# Designing an antibody against a DUF982 protein

The target is a DUF982 domain-containing protein from Aquibium oceanicum.

Target sequence: MMKDRRFKSSIVIEPRLGRVREVRSLREAAEALLRDWPGDDLPKRQKAMATCLSALKGDVQPHRARRDFIEAAREARLLMGD

Starting antibody Fv, numbered sequentially along each chain: VH: EVQLVESGGGLVKPGGSLKLSCAASGFTFSIYKMSWVRQTPEKRLEWVAMINHNGSEKYYPDSVKGRFTISRDNAKNTLYLQMSSLRSEDTAMYYCARPSADGALEYWGQGTLVTVSA VL: DIQMTQSPASQSASLGESVTITCLASQTVSKYLAWYQQKPGKSPQLLIYAASNRADGVPSRFSGSGSGTKFSFKISSLQAEDFVSYYCQQTYSYPQTFGGGTKLEIK

Predicted complex (target, then binder):
């Protein structure tokens, strides 16, 4: 059974030039990885998706998914602030 | 509407100091990286400094490293460039700019002129 | 540091023609290459980011292409307002260096 959990602090990404999105939870992070990434072949995107899904299942802590999401956003040149 | 307005330029002698300001409005300043870029009299563009959203990371080219310091005050929506040990080759129009996440400079101010002359 | 070599430094052309400006990077910048337009007395304005994406409001006659070390910027069907200066910039790594510029002049 999946359960959304919030990050201790939000992450800001820029999926389109001049348009920012605040990512506050596991569900929002997984949704951004699906819909806002420039492609699905980036290795850290794949890792972050796996960790987000594991955290939604309760198998890992949310801070692990948060860390992996930040690294995926940096890889994709989407990261504005964390 | 995004606005960036530079100020503090002027005439200064070699070896002197000057502090530039950039007043930002129309966006959430505290979540954006900010940059300074200069344009020489020969019309060459040079990136001069970048600061991340909270000021924890700062980057400079070798030409200004150790002489220029970028800083920000997020409570005042203001970006700064402290320049010291100025040289004639620092003469330029100085622009405040807002980079996107991939580094492209989406918005530029009007510039403030710095002239370094004896 | 990554050197950006922009060519030509100046170019003459007539209304309605097409022109291409080239930037060469001394090492790969992936797709992280921007193009700017600068009108006399004004600050630069972003036209193209990430090699090929037009910024909002930029007419479709402006286009960019390339990756790695070689990049092209094309203006199709030149309008009178297009006879100004253009710069590339690599945004891949610090220092994020600019090309030397191209001044486009009407014949």
């Amino acid at each position: 059974m999946m359960k959304d959990r919030r990050f201790k602090s939000s992450i800001v990404i820029e999926p389109r030039l001049g348009r920012v999105r605040e990512v506050r939870s596991l569900r929002e992070a997984a949704e951004a990885l699906l819909r806002d990434w420039p492609g699905d072949d980036l290795p850290k995107r794949q890792k972050a998706m796996a960790t987000c899904l594991s955290a939604l299942k309760g198998d890992v802590q949310p801070h692990r998914a948060r860390r992996d999401f930040i690294e995926a956003a940096r890889e994709a040149r989407l990261l504005m602030g964390d | 509407e995004v606005q960036l307005v530079e100020s503090g330029g002027g005439l200064v002698k070699p070896g002197g100091s000057l502090k530039l300001s950039c007043a930002a409005s129309g966006f959430t300043f505290s979540i954006y990286k900010m940059s300074w870029v200069r344009q020489t009299p020969e019309k060459r563009l040079e990136w001069v400094a970048m600061i991340n959203h909270n000021g924890s990371e700062k980057y400079y080219p070798d030409s200004v490293k150790g002489r220029f310091t970028i800083s920000r005050d997020n409570a005042k929506n203001t970006l700064y460039l402290q320049m010291s040990s100025l040289r004639s080759e620092d003469t330029a129009m100085y622009y405040c700019a807002r980079p996107s996440a991939d580094g492209a400079l989406e918005y530029w101010g009007q510039g403030t002129l710095v002239t370094v002359s004896a | 540091d990554i050197q950006m070599t922009q060519s030509p430094a100046s170019q003459s052309a007539s209304l309605g023609e097409s022109v291409t400006i080239t930037c060469l990077a001394s090492q790969t910048v992936s797709k992280y290459l921007a193009w700017y337009q600068q009108k006399p007395g004004k600050s630069p304005q972003l036209l193209i980011y990430a090699a090929s994406n037009r910024a909002d409001g930029v007419p479709s006659r402006f286009s960019g292409s390339g990756s790695g070390t070689k990049f092209s910027f094309k203006i199709s069907s030149l309008q009178a307002e297009d006879f100004v200066s253009y710069y590339c910039q690599q945004t891949y790594s610090y220092p994020q260096t600019f090309g030397g510029g191209t001044k486009l002049e009407i014949k």

All structures and binding effects here are computed rather than measured, and may be mistaken.

## Around the target's Leu17 and Gly81

Q: Heavy-chain Ser100 grazes target Glu14, Leu17 and Met80, while light-chain Tyr49 rests against Leu17. True or false: heavy-chain S100D/light-chain Y49W changes predicted binding very little.

A: False; predicted binding deteriorates sharply from the starting design, which remains the current lead. No reliable complex emerges. Aspartate may repel Glu14, or tryptophan may crowd Leu17.

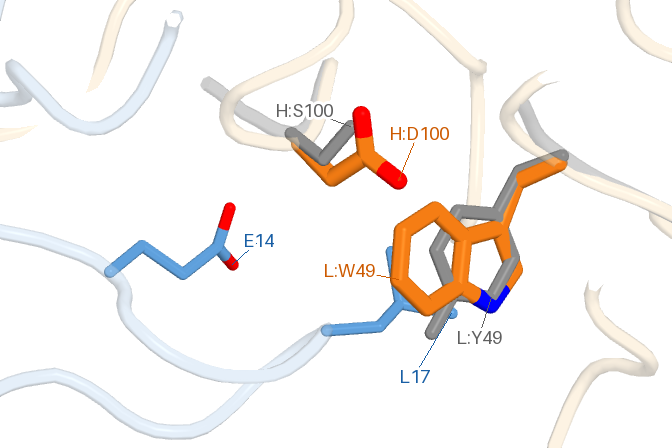
Heavy-chain S100D/light-chain Y49W overlaid on the earlier pose near target Glu14 and Leu17, with old side chains gray, new ones orange and target residues blue. Each close-up shows one of several predicted models, with close polar atoms joined by dashes; the text counts only contacts that most of the models share.

Q: Heavy-chain Tyr32 lies against target Val20 and Met80, and heavy-chain His53 against Gly81. Would you expect Y32W/H53E to loosen the modelled hold?

A: Yes, it loosens greatly, leaving no dependable pose. Tryptophan could be too bulky, or glutamate unwelcome near the target's acidic Asp82.

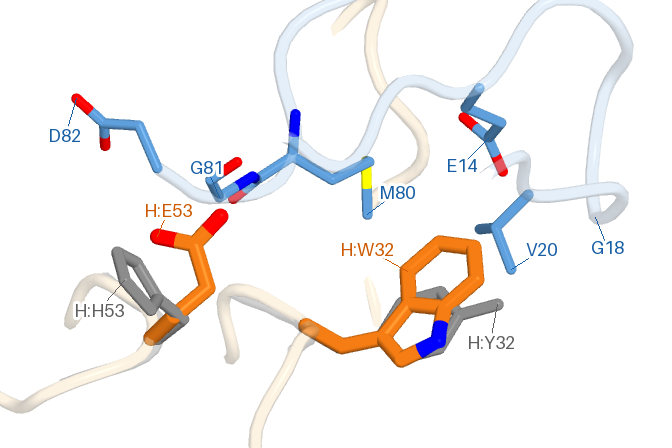
Heavy-chain Y32W/H53E overlaid on the earlier pose near target Val20, Met80, Gly81 and Asp82.

Q: Heavy-chain Glu106 touches target Leu17 and sits near the similarly charged Glu14. Light-chain Tyr92 hydrogen-bonds through its backbone to target Arg77. Does heavy-chain E106A/light-chain Y92F make the predicted association less stable?

A: No, stability is about the same, and neither replacement is kept. Phe92 preserves the backbone bond. Ala106 removes the repulsion but hardly reaches Leu17, so those effects may cancel.

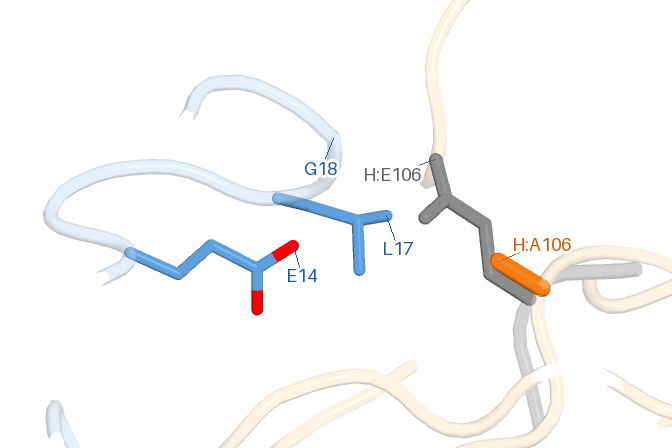
Heavy-chain E106A beside target Glu14 and Leu17.

## The light chain at the target's Arg77

Q: Light-chain Tyr32 packs against target Arg77, beside the backbone bond from light-chain Tyr92. Following Y32F/Y92K, how does predicted binding compare with the current lead?

A: The mutant binds comparably and is not adopted. Phe32 maintains the packing, while Lys92 only brushes Arg77. Neither tyrosine hydroxyl seems essential.

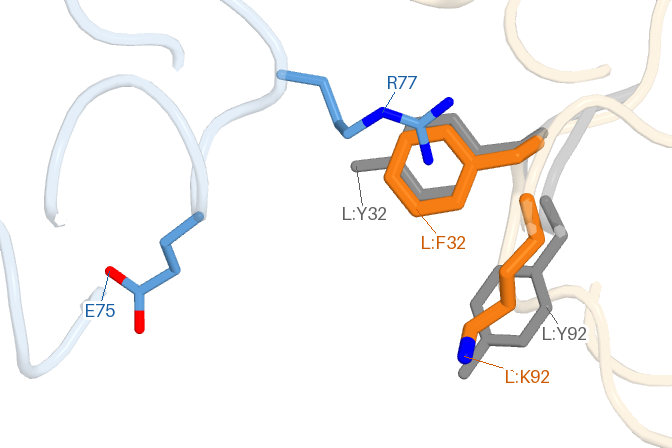
Light-chain Y32F/Y92K near target Glu75 and Arg77.

Q: Heavy-chain Tyr32 covers target Val20 and Met80, and light-chain Tyr32 covers Arg77. After heavy-chain Y32T/light-chain Y32A, does predicted binding go down?

A: Yes, it goes down. Of those two heavy-chain contacts, Thr32 retains only Met80. Light-chain Ala32 scarcely meets Arg77, and light-chain Tyr92 loses its bond there. The smaller side chains probably bury too little surface, though their shares cannot be separated.

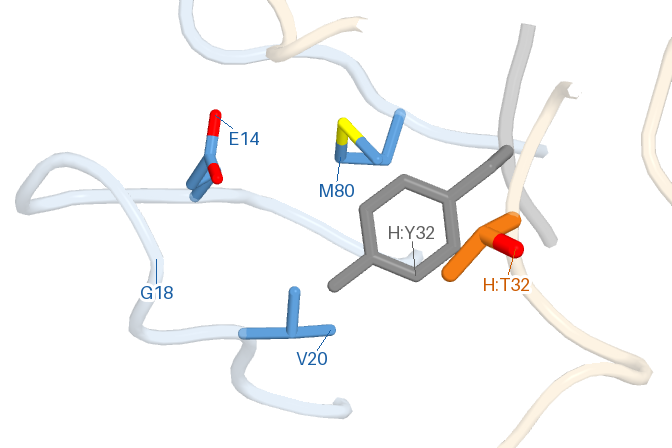
Heavy-chain Y32T near target Val20 and Met80.

Q: True or false: light-chain Y32R, replacing the ring against target Arg77, changes predicted binding very little.

A: True, and the current lead stays. Arg32 still packs against Arg77 despite their shared charge. Together with the phenylalanine and alanine mutants, this suggests that reach matters more here than aromaticity.

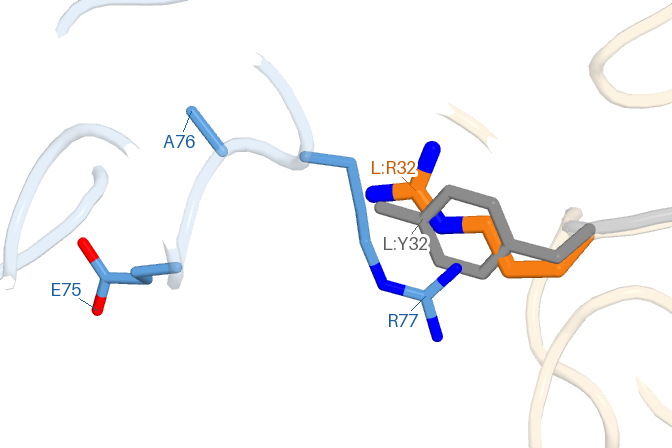
Light-chain Y32R near target Glu75, Ala76 and Arg77.

## The CDR-H3 and CDR-H2 loops

Q: Heavy-chain Glu106 borders target Leu17 and Glu14. Would you expect E106D to loosen the modelled hold?

A: No, it tightens greatly, and this mutant becomes the current lead. Asp106 still touches Leu17 and remains near Glu14's negative charge. Elsewhere, heavy-chain Ile31 gains a backbone-to-backbone hydrogen bond with target Gly81, while heavy-chain Ala101 leaves target Met80. The shorter side chain may let the antibody settle differently, but the local contacts do not explain the gain.

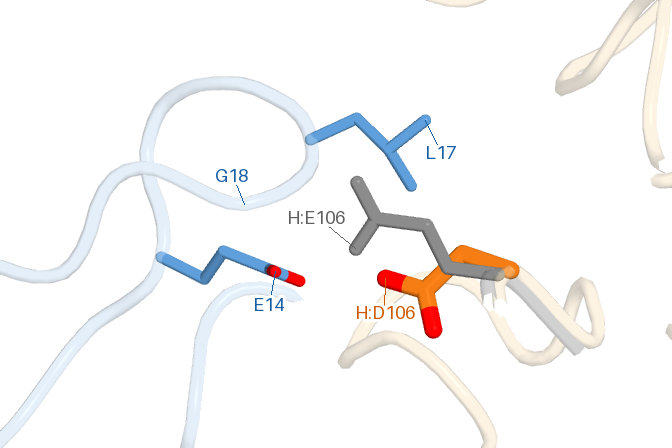
Heavy-chain E106D beside target Glu14 and Leu17.

Q: The backbone of heavy-chain Asp102 hydrogen-bonds to target Arg77. Does D102N make the predicted association less stable?

A: No, stability is about the same, and Asp102 stays. Asn102 makes only glancing contact with target Glu14, Leu17 and Arg77, so both the charge and the bond appear dispensable.

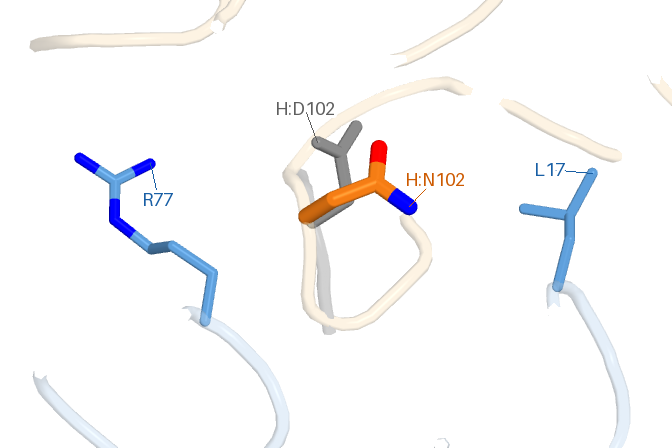
Heavy-chain D102N near target Leu17 and Arg77.

Q: Heavy-chain His53 touches target Gly81 and hydrogen-bonds to Asp82, while light-chain Ala55 just reaches target Leu17. Following heavy-chain H53R/light-chain A55V, how does predicted binding compare?

A: The mutant binds better and becomes the current lead. Arg53 trades the Asp82 bond for a backbone-to-backbone bond with Gly81, and heavy-chain Lys33 now touches Asp82. Val55 packs against Leu17, although light-chain Leu46 loses that contact and light-chain Asp56 loses a salt bridge to target Arg19. Valine plausibly suits the hydrophobic leucine, but either replacement could supply the benefit.

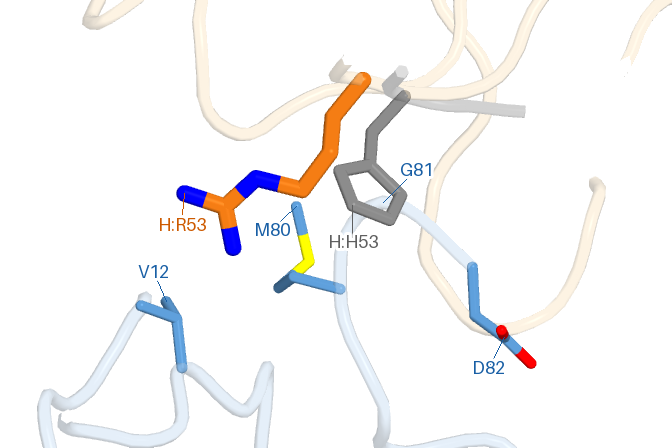
Heavy-chain H53R near target Met80, Gly81 and Asp82.

Q: Heavy-chain Arg53 and Asp102 make backbone bonds to target Gly81 and Arg77, respectively. After R53Y/D102G, does predicted binding go down?

A: Yes, steeply, and no trustworthy pose remains. Tyrosine may fit poorly beside Gly81, or glycine may slacken CDR-H3.

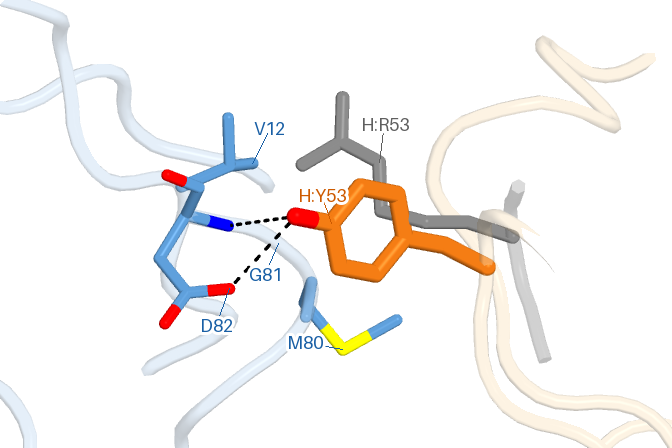
Heavy-chain R53Y near target Met80, Gly81 and Asp82.

## CDR-H1, CDR-H3 and their light-chain neighbours

Q: Heavy-chain Ile31 touches target Val20 and bonds to Gly81. Heavy-chain Ala101 touches target Leu78 and bonds through its backbone to Glu14. True or false: I31Y/A101E changes predicted binding very little.

A: False; predicted binding deteriorates sharply. Tyr31 reaches target Val12 and hydrogen-bonds to Glu22, while Glu101 adds contacts with target Arg77 and Leu79. However, both backbone bonds to Gly81 disappear, as does heavy-chain Asp102's bond to Arg77. The larger side chains may displace the loops.

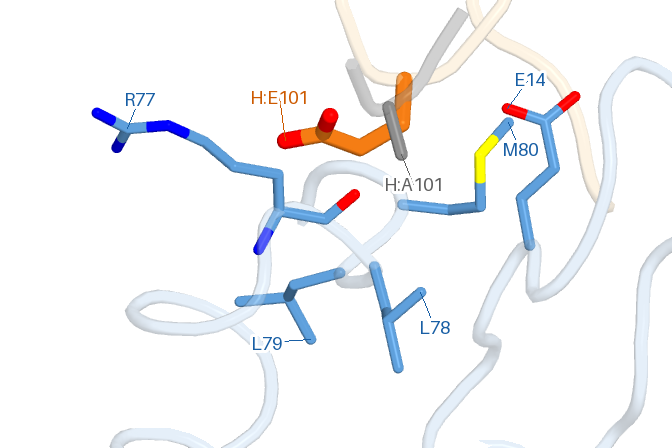
Heavy-chain A101E near target Glu14, Arg77, Leu78 and Leu79.

Q: Heavy-chain Ile31 meets target Val20 and Gly81, while heavy-chain Ser100 skims Glu14 and Leu17. Would you expect I31Y/S100V to loosen the modelled hold?

A: Yes, it loosens greatly. Tyr31 again bonds to target Glu22 and gives up Gly81. Val100 presses against Glu14 and Leu17, while heavy-chain Asp106 loses Leu17. Tyrosine is a suspect in both mutants, although it is never tested alone.

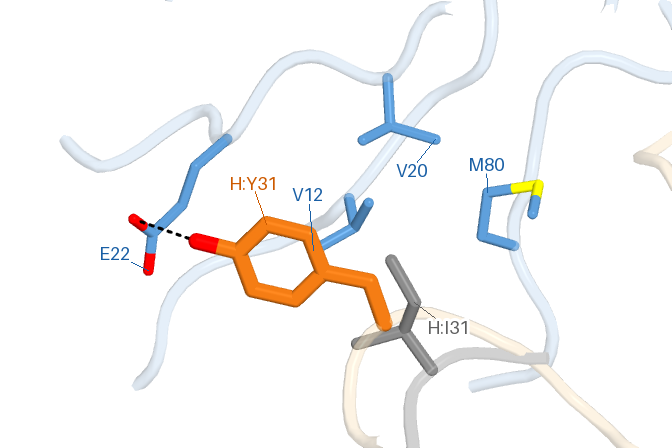
Heavy-chain I31Y near target Val12, Val20 and Glu22.

Q: Heavy-chain Ala101 sits against target Leu78, its backbone bonded to Glu14. Does A101H make the predicted association less stable?

A: Yes, much less stable. His101 keeps both interactions, adds hydrogen bonds to Glu14 and touches target Arg77, so the contacts alone do not explain the loss. Burying a larger polar side chain may cost more than its bonds repay, which would also fit the glutamate mutant.

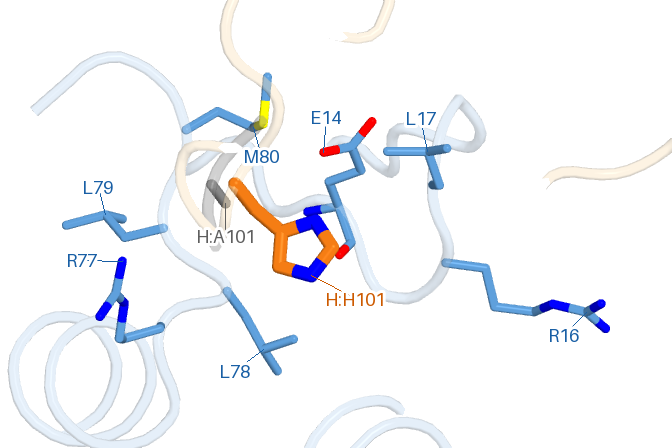
Heavy-chain A101H near target Glu14, Arg77 and Leu78.

Q: Heavy-chain Pro99 has no persistent target contact, and light-chain Thr91 bonds through its backbone to target Arg77. Following heavy-chain P99G/light-chain T91V, how does predicted binding compare?

A: The mutant binds better and becomes the current lead. Gly99 likewise makes no lasting contact, and Val91 keeps the bond. Heavy-chain Ile31 gains target Met80, while heavy-chain Lys33 leaves Asp82. The effect may be indirect, through loop shape or internal packing, and neither replacement can claim it alone.

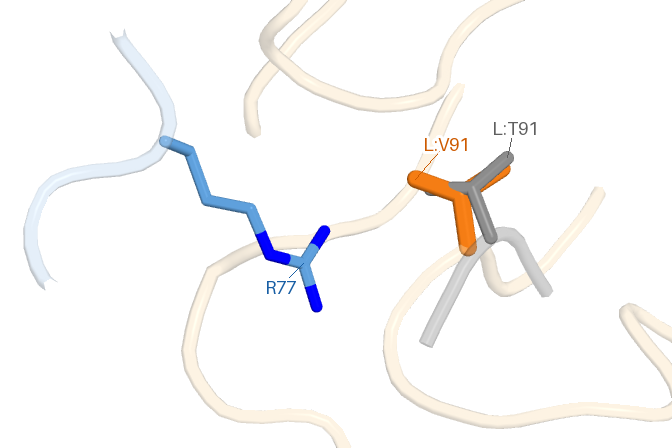
Light-chain T91V beside target Arg77.

Q: Heavy-chain Ile31 now packs against target Val20 and Met80, and heavy-chain Asp106 against Leu17, near Glu14. After I31T/D106A, does predicted binding go down?

A: Yes, it goes down. Thr31 keeps the backbone bond to target Gly81 but loses both hydrophobic contacts, a plausible cause. Ala106 still touches Leu17 and removes the repulsion, yet may forfeit whatever advantage aspartate brings.

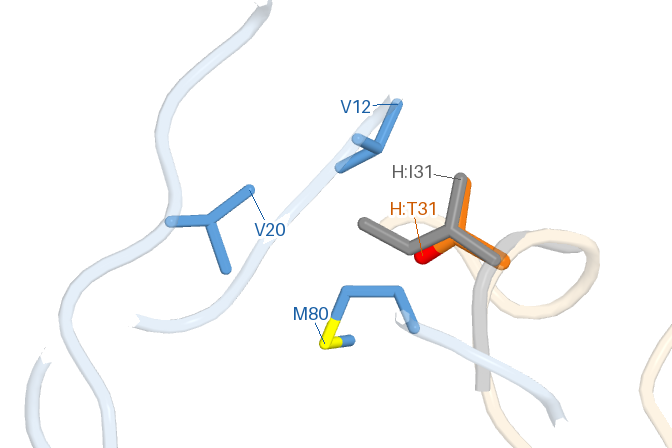
Heavy-chain I31T near target Val12, Val20 and Met80.

Q: Heavy-chain Tyr32 rests on target Met80, and light-chain Tyr49 on Leu17. True or false: heavy-chain Y32D/light-chain Y49S changes predicted binding very little.

A: False; predicted binding deteriorates sharply, with no credible complex. Small polar side chains probably cover these hydrophobic residues poorly.

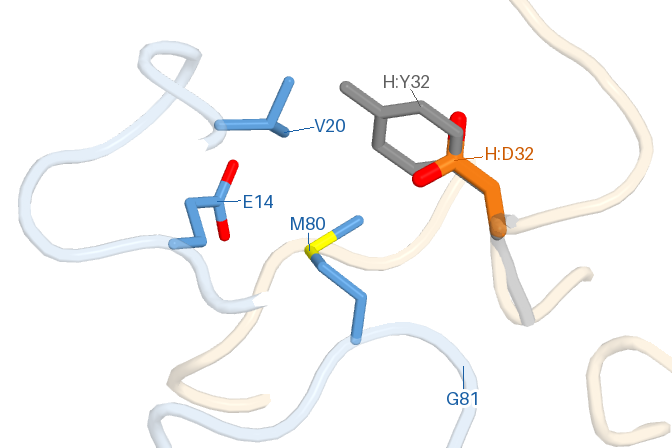
Heavy-chain Y32D overlaid on the earlier pose near target Glu14, Val20 and Met80.

## The whole interface

The best design carries heavy-chain H53R/P99G/E106D and light-chain A55V/T91V. It has a confidently modelled interface and is predicted to bind far better than the starting antibody.

Final sequence: VH: EVQLVESGGGLVKPGGSLKLSCAASGFTFSIYKMSWVRQTPEKRLEWVAMINRNGSEKYYPDSVKGRFTISRDNAKNTLYLQMSSLRSEDTAMYYCARGSADGALDYWGQGTLVTVSA VL: DIQMTQSPASQSASLGESVTITCLASQTVSKYLAWYQQKPGKSPQLLIYAASNRVDGVPSRFSGSGSGTKFSFKISSLQAEDFVSYYCQQVYSYPQTFGGGTKLEIK

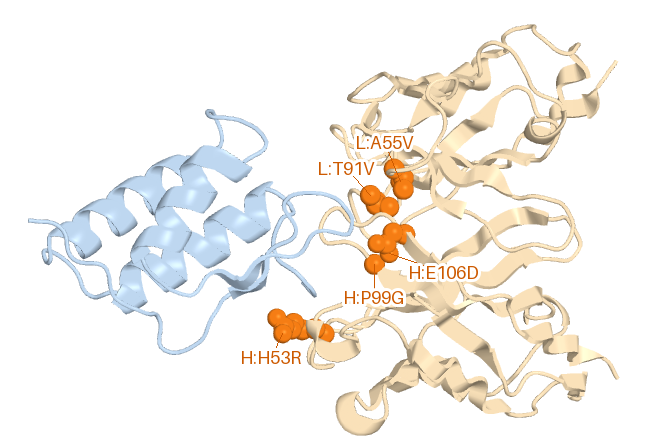
The final complex, with the target pale blue, the antibody pale orange and side chains that differ from the start shown as orange spheres.

The predictions favor hydrophobic cover of two target patches: heavy-chain Ile31 and Tyr32 over Val20 and Met80, and light-chain Tyr49 and Val55 over Leu17. Heavy-chain Asp106 also touches Leu17 and clearly outperforms glutamate, while light-chain Asp56 forms salt bridges with target Arg16 and Arg19.

Backbone hydrogen bonds carry much of the rest. Heavy-chain Ile31 and Arg53 hold target Gly81, and the small heavy-chain Ala101 holds Glu14. Heavy-chain Asp102 and light-chain Val91 and Tyr92 converge on target Arg77, where positions 92 and 102 tolerate some variation and light-chain position 32 seems to need a long or aromatic side chain. Heavy-chain Gly99, introduced alongside Val91, may help indirectly.

The predictions most directly discourage histidine at heavy-chain position 101. Paired replacements also caution against enlarging heavy-chain positions 31 and 100, and against shrinking or enlarging heavy-chain Tyr32 and light-chain Tyr49. On this target, they favor snug packing with the main backbone bonds intact over extra contacts from bigger side chains.